The target is a transcriptional antiterminator from a BD1-7 clade bacterium, possibly just one domain of it: MVSCQLYDYIEIACLYRIPVDLTLVSDALVEGIAVDTCIELGAEFMVLDHLELAKASDEPQRLKIDISTIKIMAARVKNPHFDQVNFIEET

The starting binder is a 116-residue nanobody (VHH): QVQLQESGGGLVQAGGSLRLSCVASGRSVSKLMMVWFRQAPGKERKFVAAIVDTTTSYAESVKGRFTISRDNAKNTVHLQMNSLKPEDTAVYYCHSYDLRLGRDYWGKGTQVTVSS

The nanobody sits across the target's strands around L24 to E31 and Q61 to D66, and against the helical stretch carrying L53 and A56. Numbering is sequential along each chain, so antibody numbering schemes don't apply. All structures and binding outcomes here come from computation, and none has been measured. Each mutant is compared with the parent sequence, meaning the best design up to that point.

The first mutant pairs T55D with R100A. The binder's T55, in CDR2, rests against target K64 and I65 and hydrogen-bonds to the K64 backbone, while R100, in CDR3, lies against target L29. Here the pair lowers predicted binding sharply, and no reliable pose emerges. A charge beside I65 could be costly, as could stripping away the side chain that covers L29, but this mutant can't separate the two.

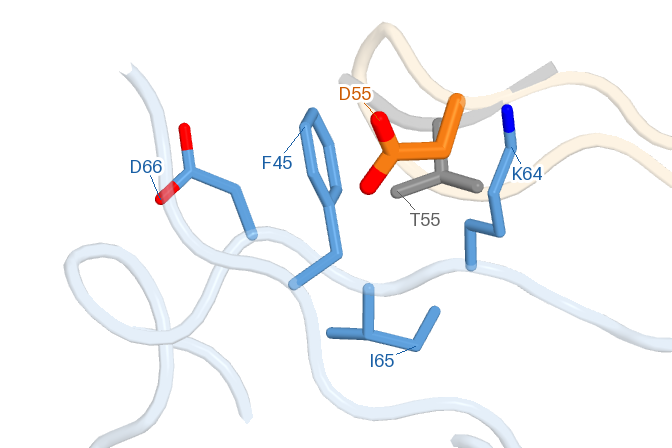
T55D near target F45, K64, I65 and D66, with the old side chain in gray, the new one in orange and target residues in blue. Each close-up shows one of several predicted models, with close polar atoms joined by dashes; a bond that most other predictions lack is treated as absent in the text.

Next is V35T, at a CDR1 valine that touches L53 on the target's helix. This mutant's affinity is estimated to be far below that of the parent sequence, and the model can't settle on a complex. Threonine is nearly the same shape as valine, so the likely problem is a hydroxyl where the leucine needs a nonpolar neighbor.

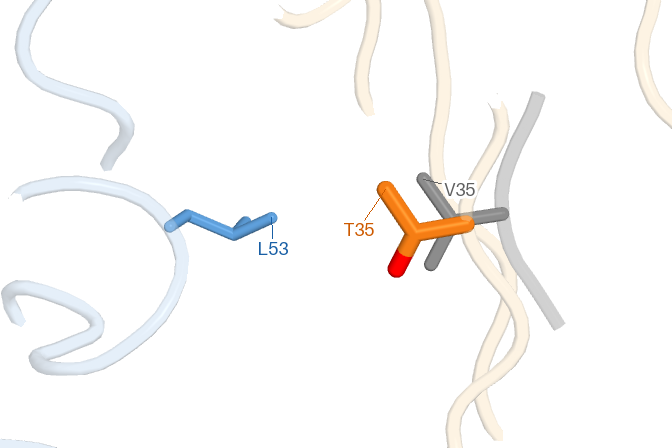
V35T beside target L53.

R100L changes only the CDR3 arginine lying on target L29. Introduced into this binder, it is a major predicted setback, with no dependable placement on the target. Leucine against leucine sounds reasonable, but arginine apparently offers more than a greasy surface, perhaps its reach or its charge near an acidic target.

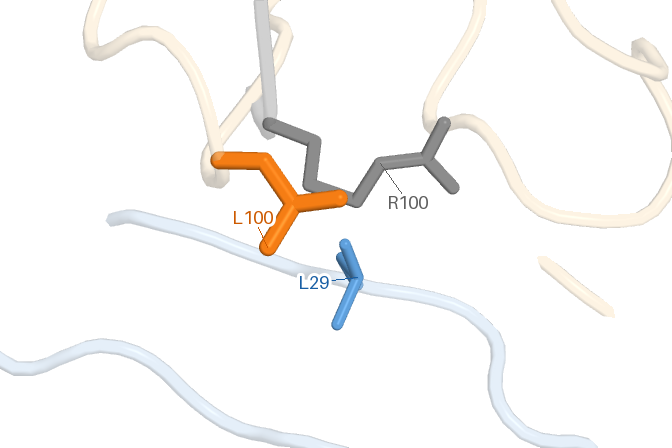
R100L beside target L29.

V52R replaces a CDR2 valine in contact with target V30. The modelled complex binds much less tightly than the parent's and has no well-defined pose. A long, charged side chain is probably hard to accommodate in this compact hydrophobic spot.

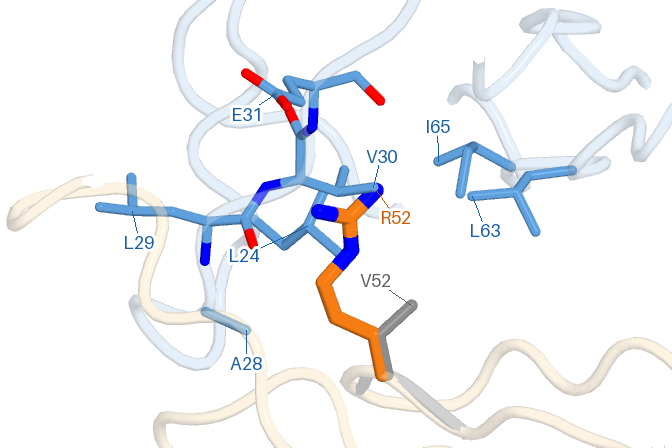
V52R laid onto the parent's pose, with target residues including L24, V30, L63 and I65.

Another mutant combines K31W with V52F. The binder's K31, in CDR1, only grazes target S26 through L29, and V52 again starts out against target V30. With both substitutions, the binder is expected to bind far less strongly, and no convincing complex forms in the model. Crowding at 52 would fit the arginine result, though the tryptophan could equally be responsible.

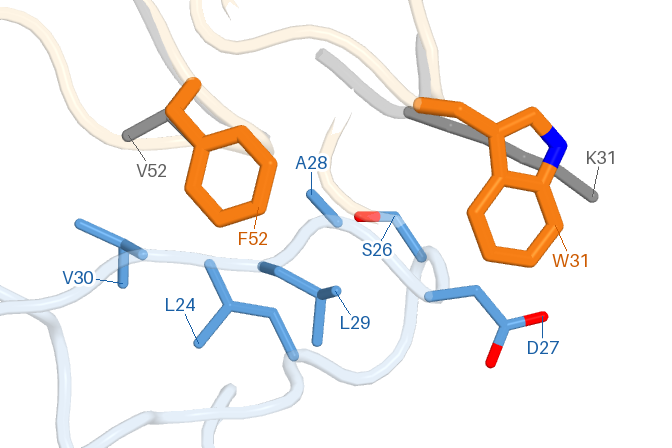
V52F and K31W laid onto the parent's pose, with target L24 and S26 through V30.

V35L comes together with T54H, changing the valine on target L53 and a CDR2 threonine that just brushes target T69. Here predicted binding drops steeply, and the pose becomes uncertain. Both new residues are larger than the old ones, and this pair alone doesn't tell us which is at fault.

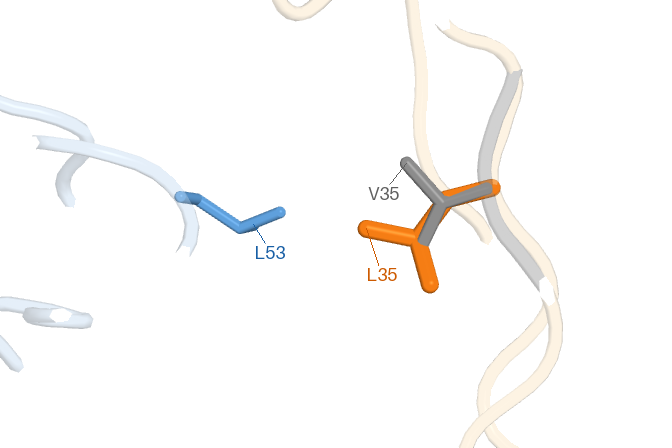
V35L laid onto the parent's pose, beside target L53.

K31R alters the CDR1 lysine at the fringe of target S26, D27, A28 and L29. The mutant's affinity is estimated to be close to the parent's. Arginine skims the same residues, so one long cation seems as good as another here. The parent keeps its lysine.

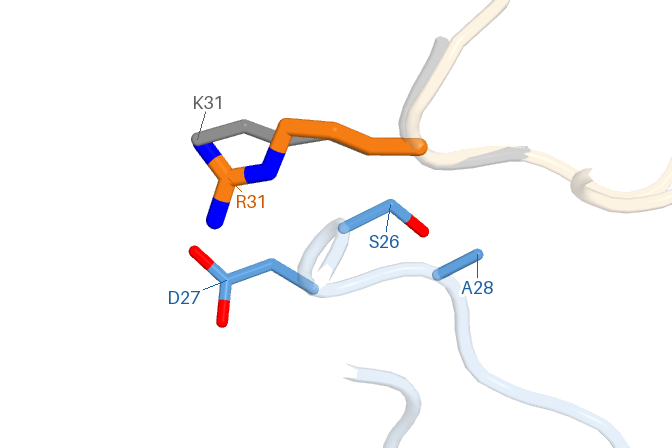
K31R near target S26, D27 and A28.

G102R puts a side chain on a CDR3 glycine that has no consistent contact with the target. The substitution is a predicted improvement, and this mutant becomes the parent sequence. The arginine finds no steady partner either, and the binder's M33 loses its contact with target L63, so the contacts don't explain the gain. General attraction to the acidic target, or a less flexible loop, might contribute.

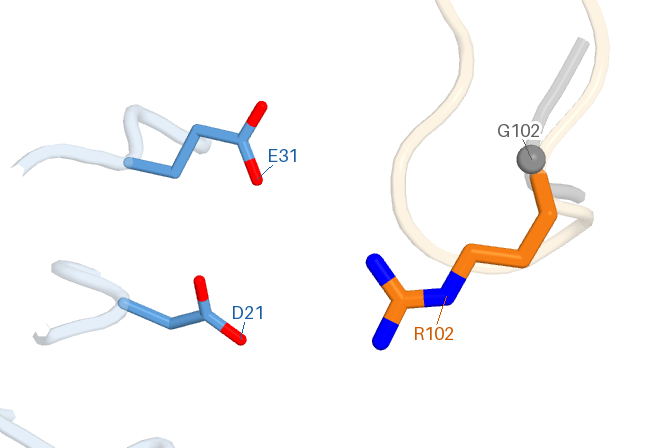
G102R with target D21 and E31.

S57G removes the side chain of the binder's S57, a CDR2 residue that hydrogen-bonds to target Q61. The resulting complex is computed to bind far less tightly than the parent's, with no trustworthy pose. Glycine has no hydroxyl to offer and loosens the backbone, either of which could unsettle CDR2 against this strand.

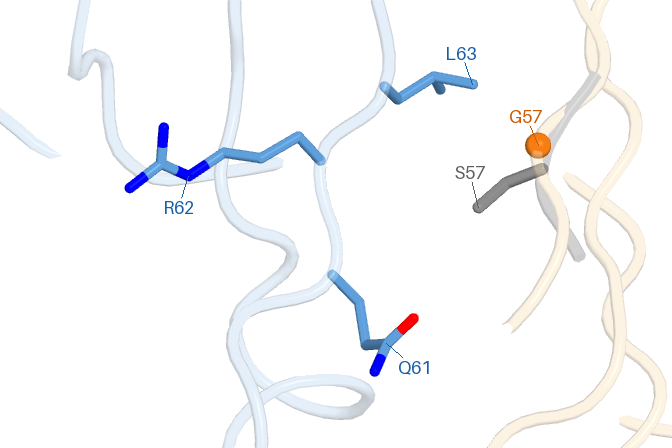
S57G near target Q61, R62 and L63.

L99Y changes the CDR3 leucine that lies along target L29, V30 and E31. Edited this way, the binder is predicted to bind much less strongly, and the model fails to place it with any certainty. There may simply be too little room for a rigid aromatic ring against that strand.

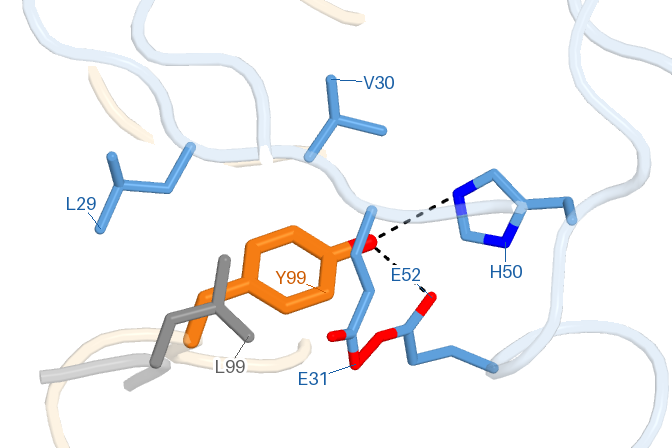
L99Y with target L29, V30, E31, H50 and E52.

Now V35L is tried on its own, again at the valine touching target L53. Here it cuts predicted binding drastically and leaves no credible pose. So the leucine is damaging without T54H, and could account for that earlier pair. Taken with V35T, this suggests that position 35 needs both valine's size and its nonpolar character.

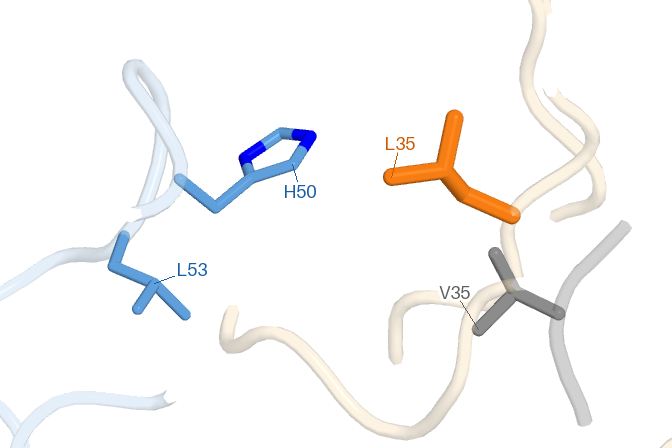
V35L near target H50 and L53.

Y58F takes the hydroxyl off a CDR2 tyrosine that has only marginal contact with target E59 and Q61. Estimated affinity stays about level with the parent's. Phenylalanine is just as peripheral, which suggests the hydroxyl does little for this interface. The substitution isn't carried forward.

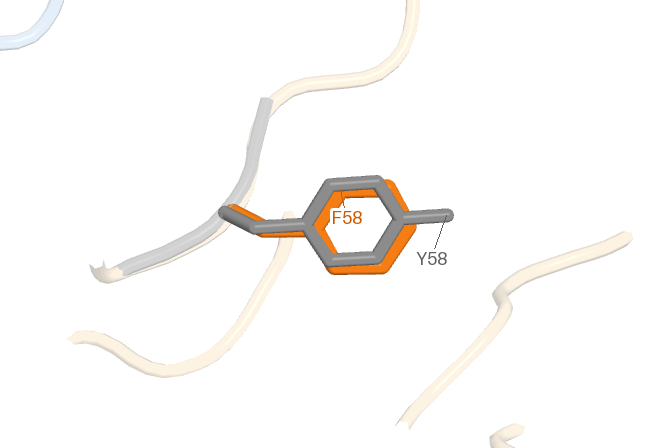
Y58F, with no target residue near enough to be drawn.

S57T returns to the binder serine that hydrogen-bonds to target Q61. In this binder it is a computed improvement, and it joins G102R in the parent sequence. Threonine keeps the bond to Q61 and adds contact with target L63, and the binder's M33 regains L63 too. The likely explanation is that the hydroxyl, which glycine lacked, is preserved while the extra methyl meets a hydrophobic neighbor.

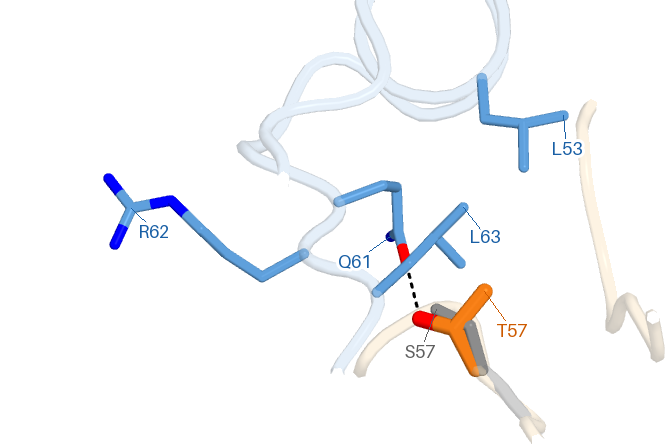
S57T with target L53, Q61, R62 and L63.

T55L replaces a binder threonine that now touches target L63, K64 and I65 and still hydrogen-bonds to the K64 backbone. The modelled complex binds less tightly than the parent's. Leucine retains only the I65 contact, and although the binder's D53 picks up target A28, M33 loses L63 again. The strand's exposed backbone probably suits a small hydrogen-bonding residue better than a larger hydrophobic one.

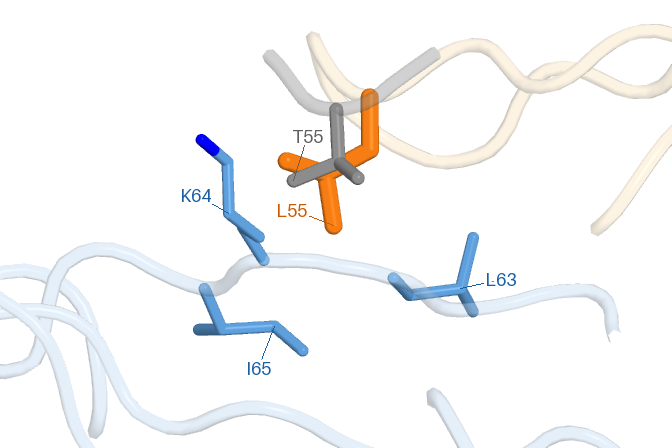
T55L beside target L63, K64 and I65.

A59K lengthens a CDR2 alanine that sits at the very edge of target E59 and Q61. With this substitution, the binder is expected to bind about as strongly as before. The lysine hydrogen-bonds to the backbone of the target's S57, but an exposed bond from a flexible side chain may do little more than replace one to water. The parent keeps alanine.

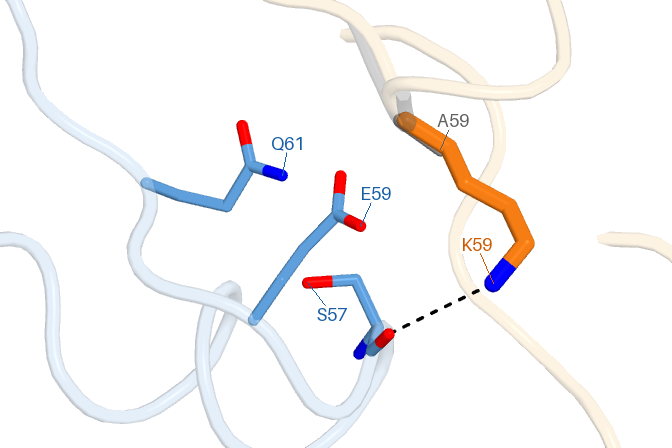
A59K near target S57, E59 and Q61.

Y97R changes a CDR3 tyrosine with no lasting target contact. Here the substitution raises predicted binding, and it is added to the parent sequence. The arginine makes only glancing contact with target E31, which is too little to explain the result securely. Attraction to that acidic patch is plausible, and would echo G102R.

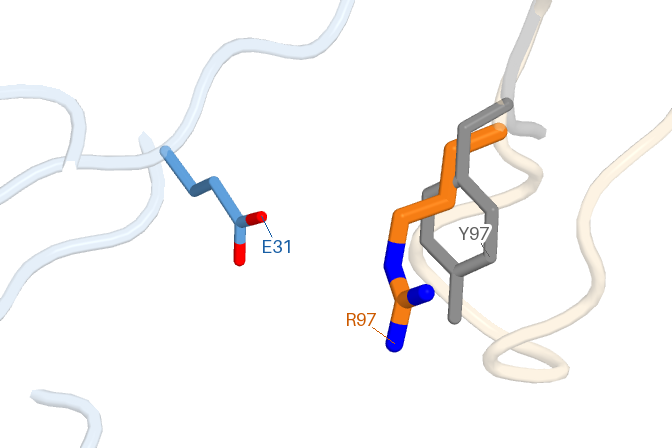
Y97R near target E31.

T55S trims the binder threonine, which in the current parent contacts target L63 and I65 and hydrogen-bonds to the K64 backbone. The mutant's affinity is estimated to be lower than the parent's. Serine stays on I65, loses L63 and moves its hydrogen bond to the backbone of target D66.

The changes spread well beyond that position. The binder's S30 gains a backbone hydrogen bond to target S26, F37 reaches target L53, and K46 switches its salt bridge from target D58 to E59. Meanwhile the binder's F47 loses both its packing and its backbone hydrogen bond with target A56. The nanobody seems to shift a little, and in this background the losses apparently outweigh the gains.

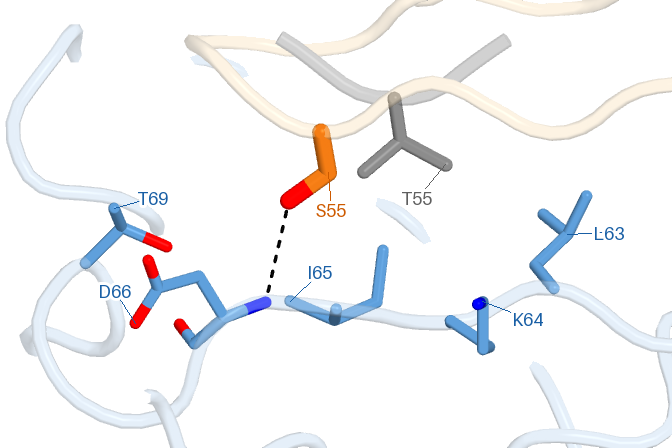
T55S with target L63, K64, I65, D66 and T69.

T55S is then combined with L99G. The binder's T55 starts with those same contacts to target L63, I65 and the K64 backbone, and L99 lies along target L29, V30 and E31. Introduced together, they are a predicted improvement, and both are kept. S55 again touches I65 and bonds to the D66 backbone, while G99 hardly reaches L29 and E31.

Elsewhere, the binder's S30 and F37 make the same gains as with T55S alone, and K31 trades simple contact with target D27 for a salt bridge. K46 gives up target D58, and F47 comes off target L53. Since T55S alone scores worse on the same parent, L99G is what turns the result around, though it is never tested without the serine. Removing bulk at 99 may let the shifted binder settle, which would also fit the poor showing of tyrosine there.

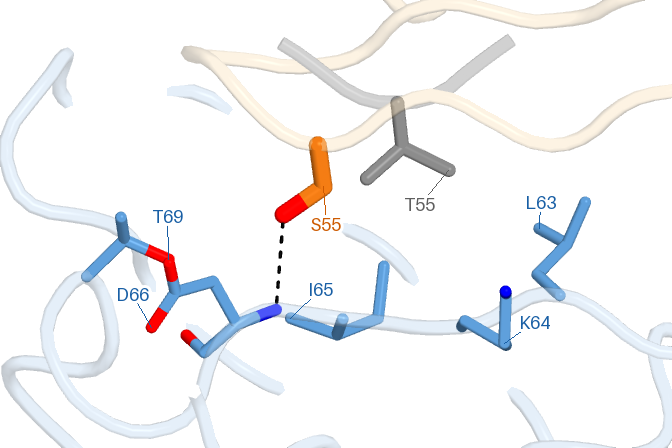
T55S in the double mutant, with target L63, K64, I65, D66 and T69.

That mutant is the best design overall. It carries T55S, S57T, Y97R, L99G and G102R, has a confidently modelled interface, and is predicted to bind far better than the starting nanobody: QVQLQESGGGLVQAGGSLRLSCVASGRSVSKLMMVWFRQAPGKERKFVAAIVDTSTTYAESVKGRFTISRDNAKNTVHLQMNSLKPEDTAVYYCHSRDGRLRRDYWGKGTQVTVSS

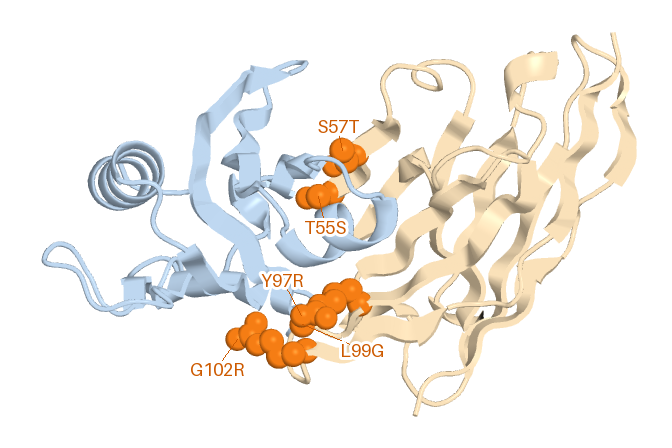
The whole final complex, with the target in pale blue, the binder in pale orange and side chains that differ from the start as orange spheres.

So what does this target want? The predictions favor a closely fitted hydrophobic center, with the binder's M33, V35 and F37 around target L53, and V52 against target L24 in the final model. Valine is the preferred residue of those tried at 35 and 52. Along the target's L63 to D66 strand, they favor small hydroxyl-bearing residues: T57 covers L63 and now bonds to the K64 backbone, and S55 bonds to the D66 backbone, though serine comes out ahead only alongside G99. The binder's D53 adds hydrogen bonds to the backbone of target V25 and S26.

On the target's acidic side, the predictions favor positive charge. In the final model, the binder's R97 forms a salt bridge with target E31, R102 with D21 and E31, and K31 with D27, while R100 covers L29 and bonds to the D27 backbone. The conservative changes at 31 and 58, and lysine at 59, make little predicted difference. The things to avoid are extra bulk or polarity at 35, a long charged residue at 52, leucine at 55, glycine at 57, tyrosine at 99, and giving up the arginine at 100.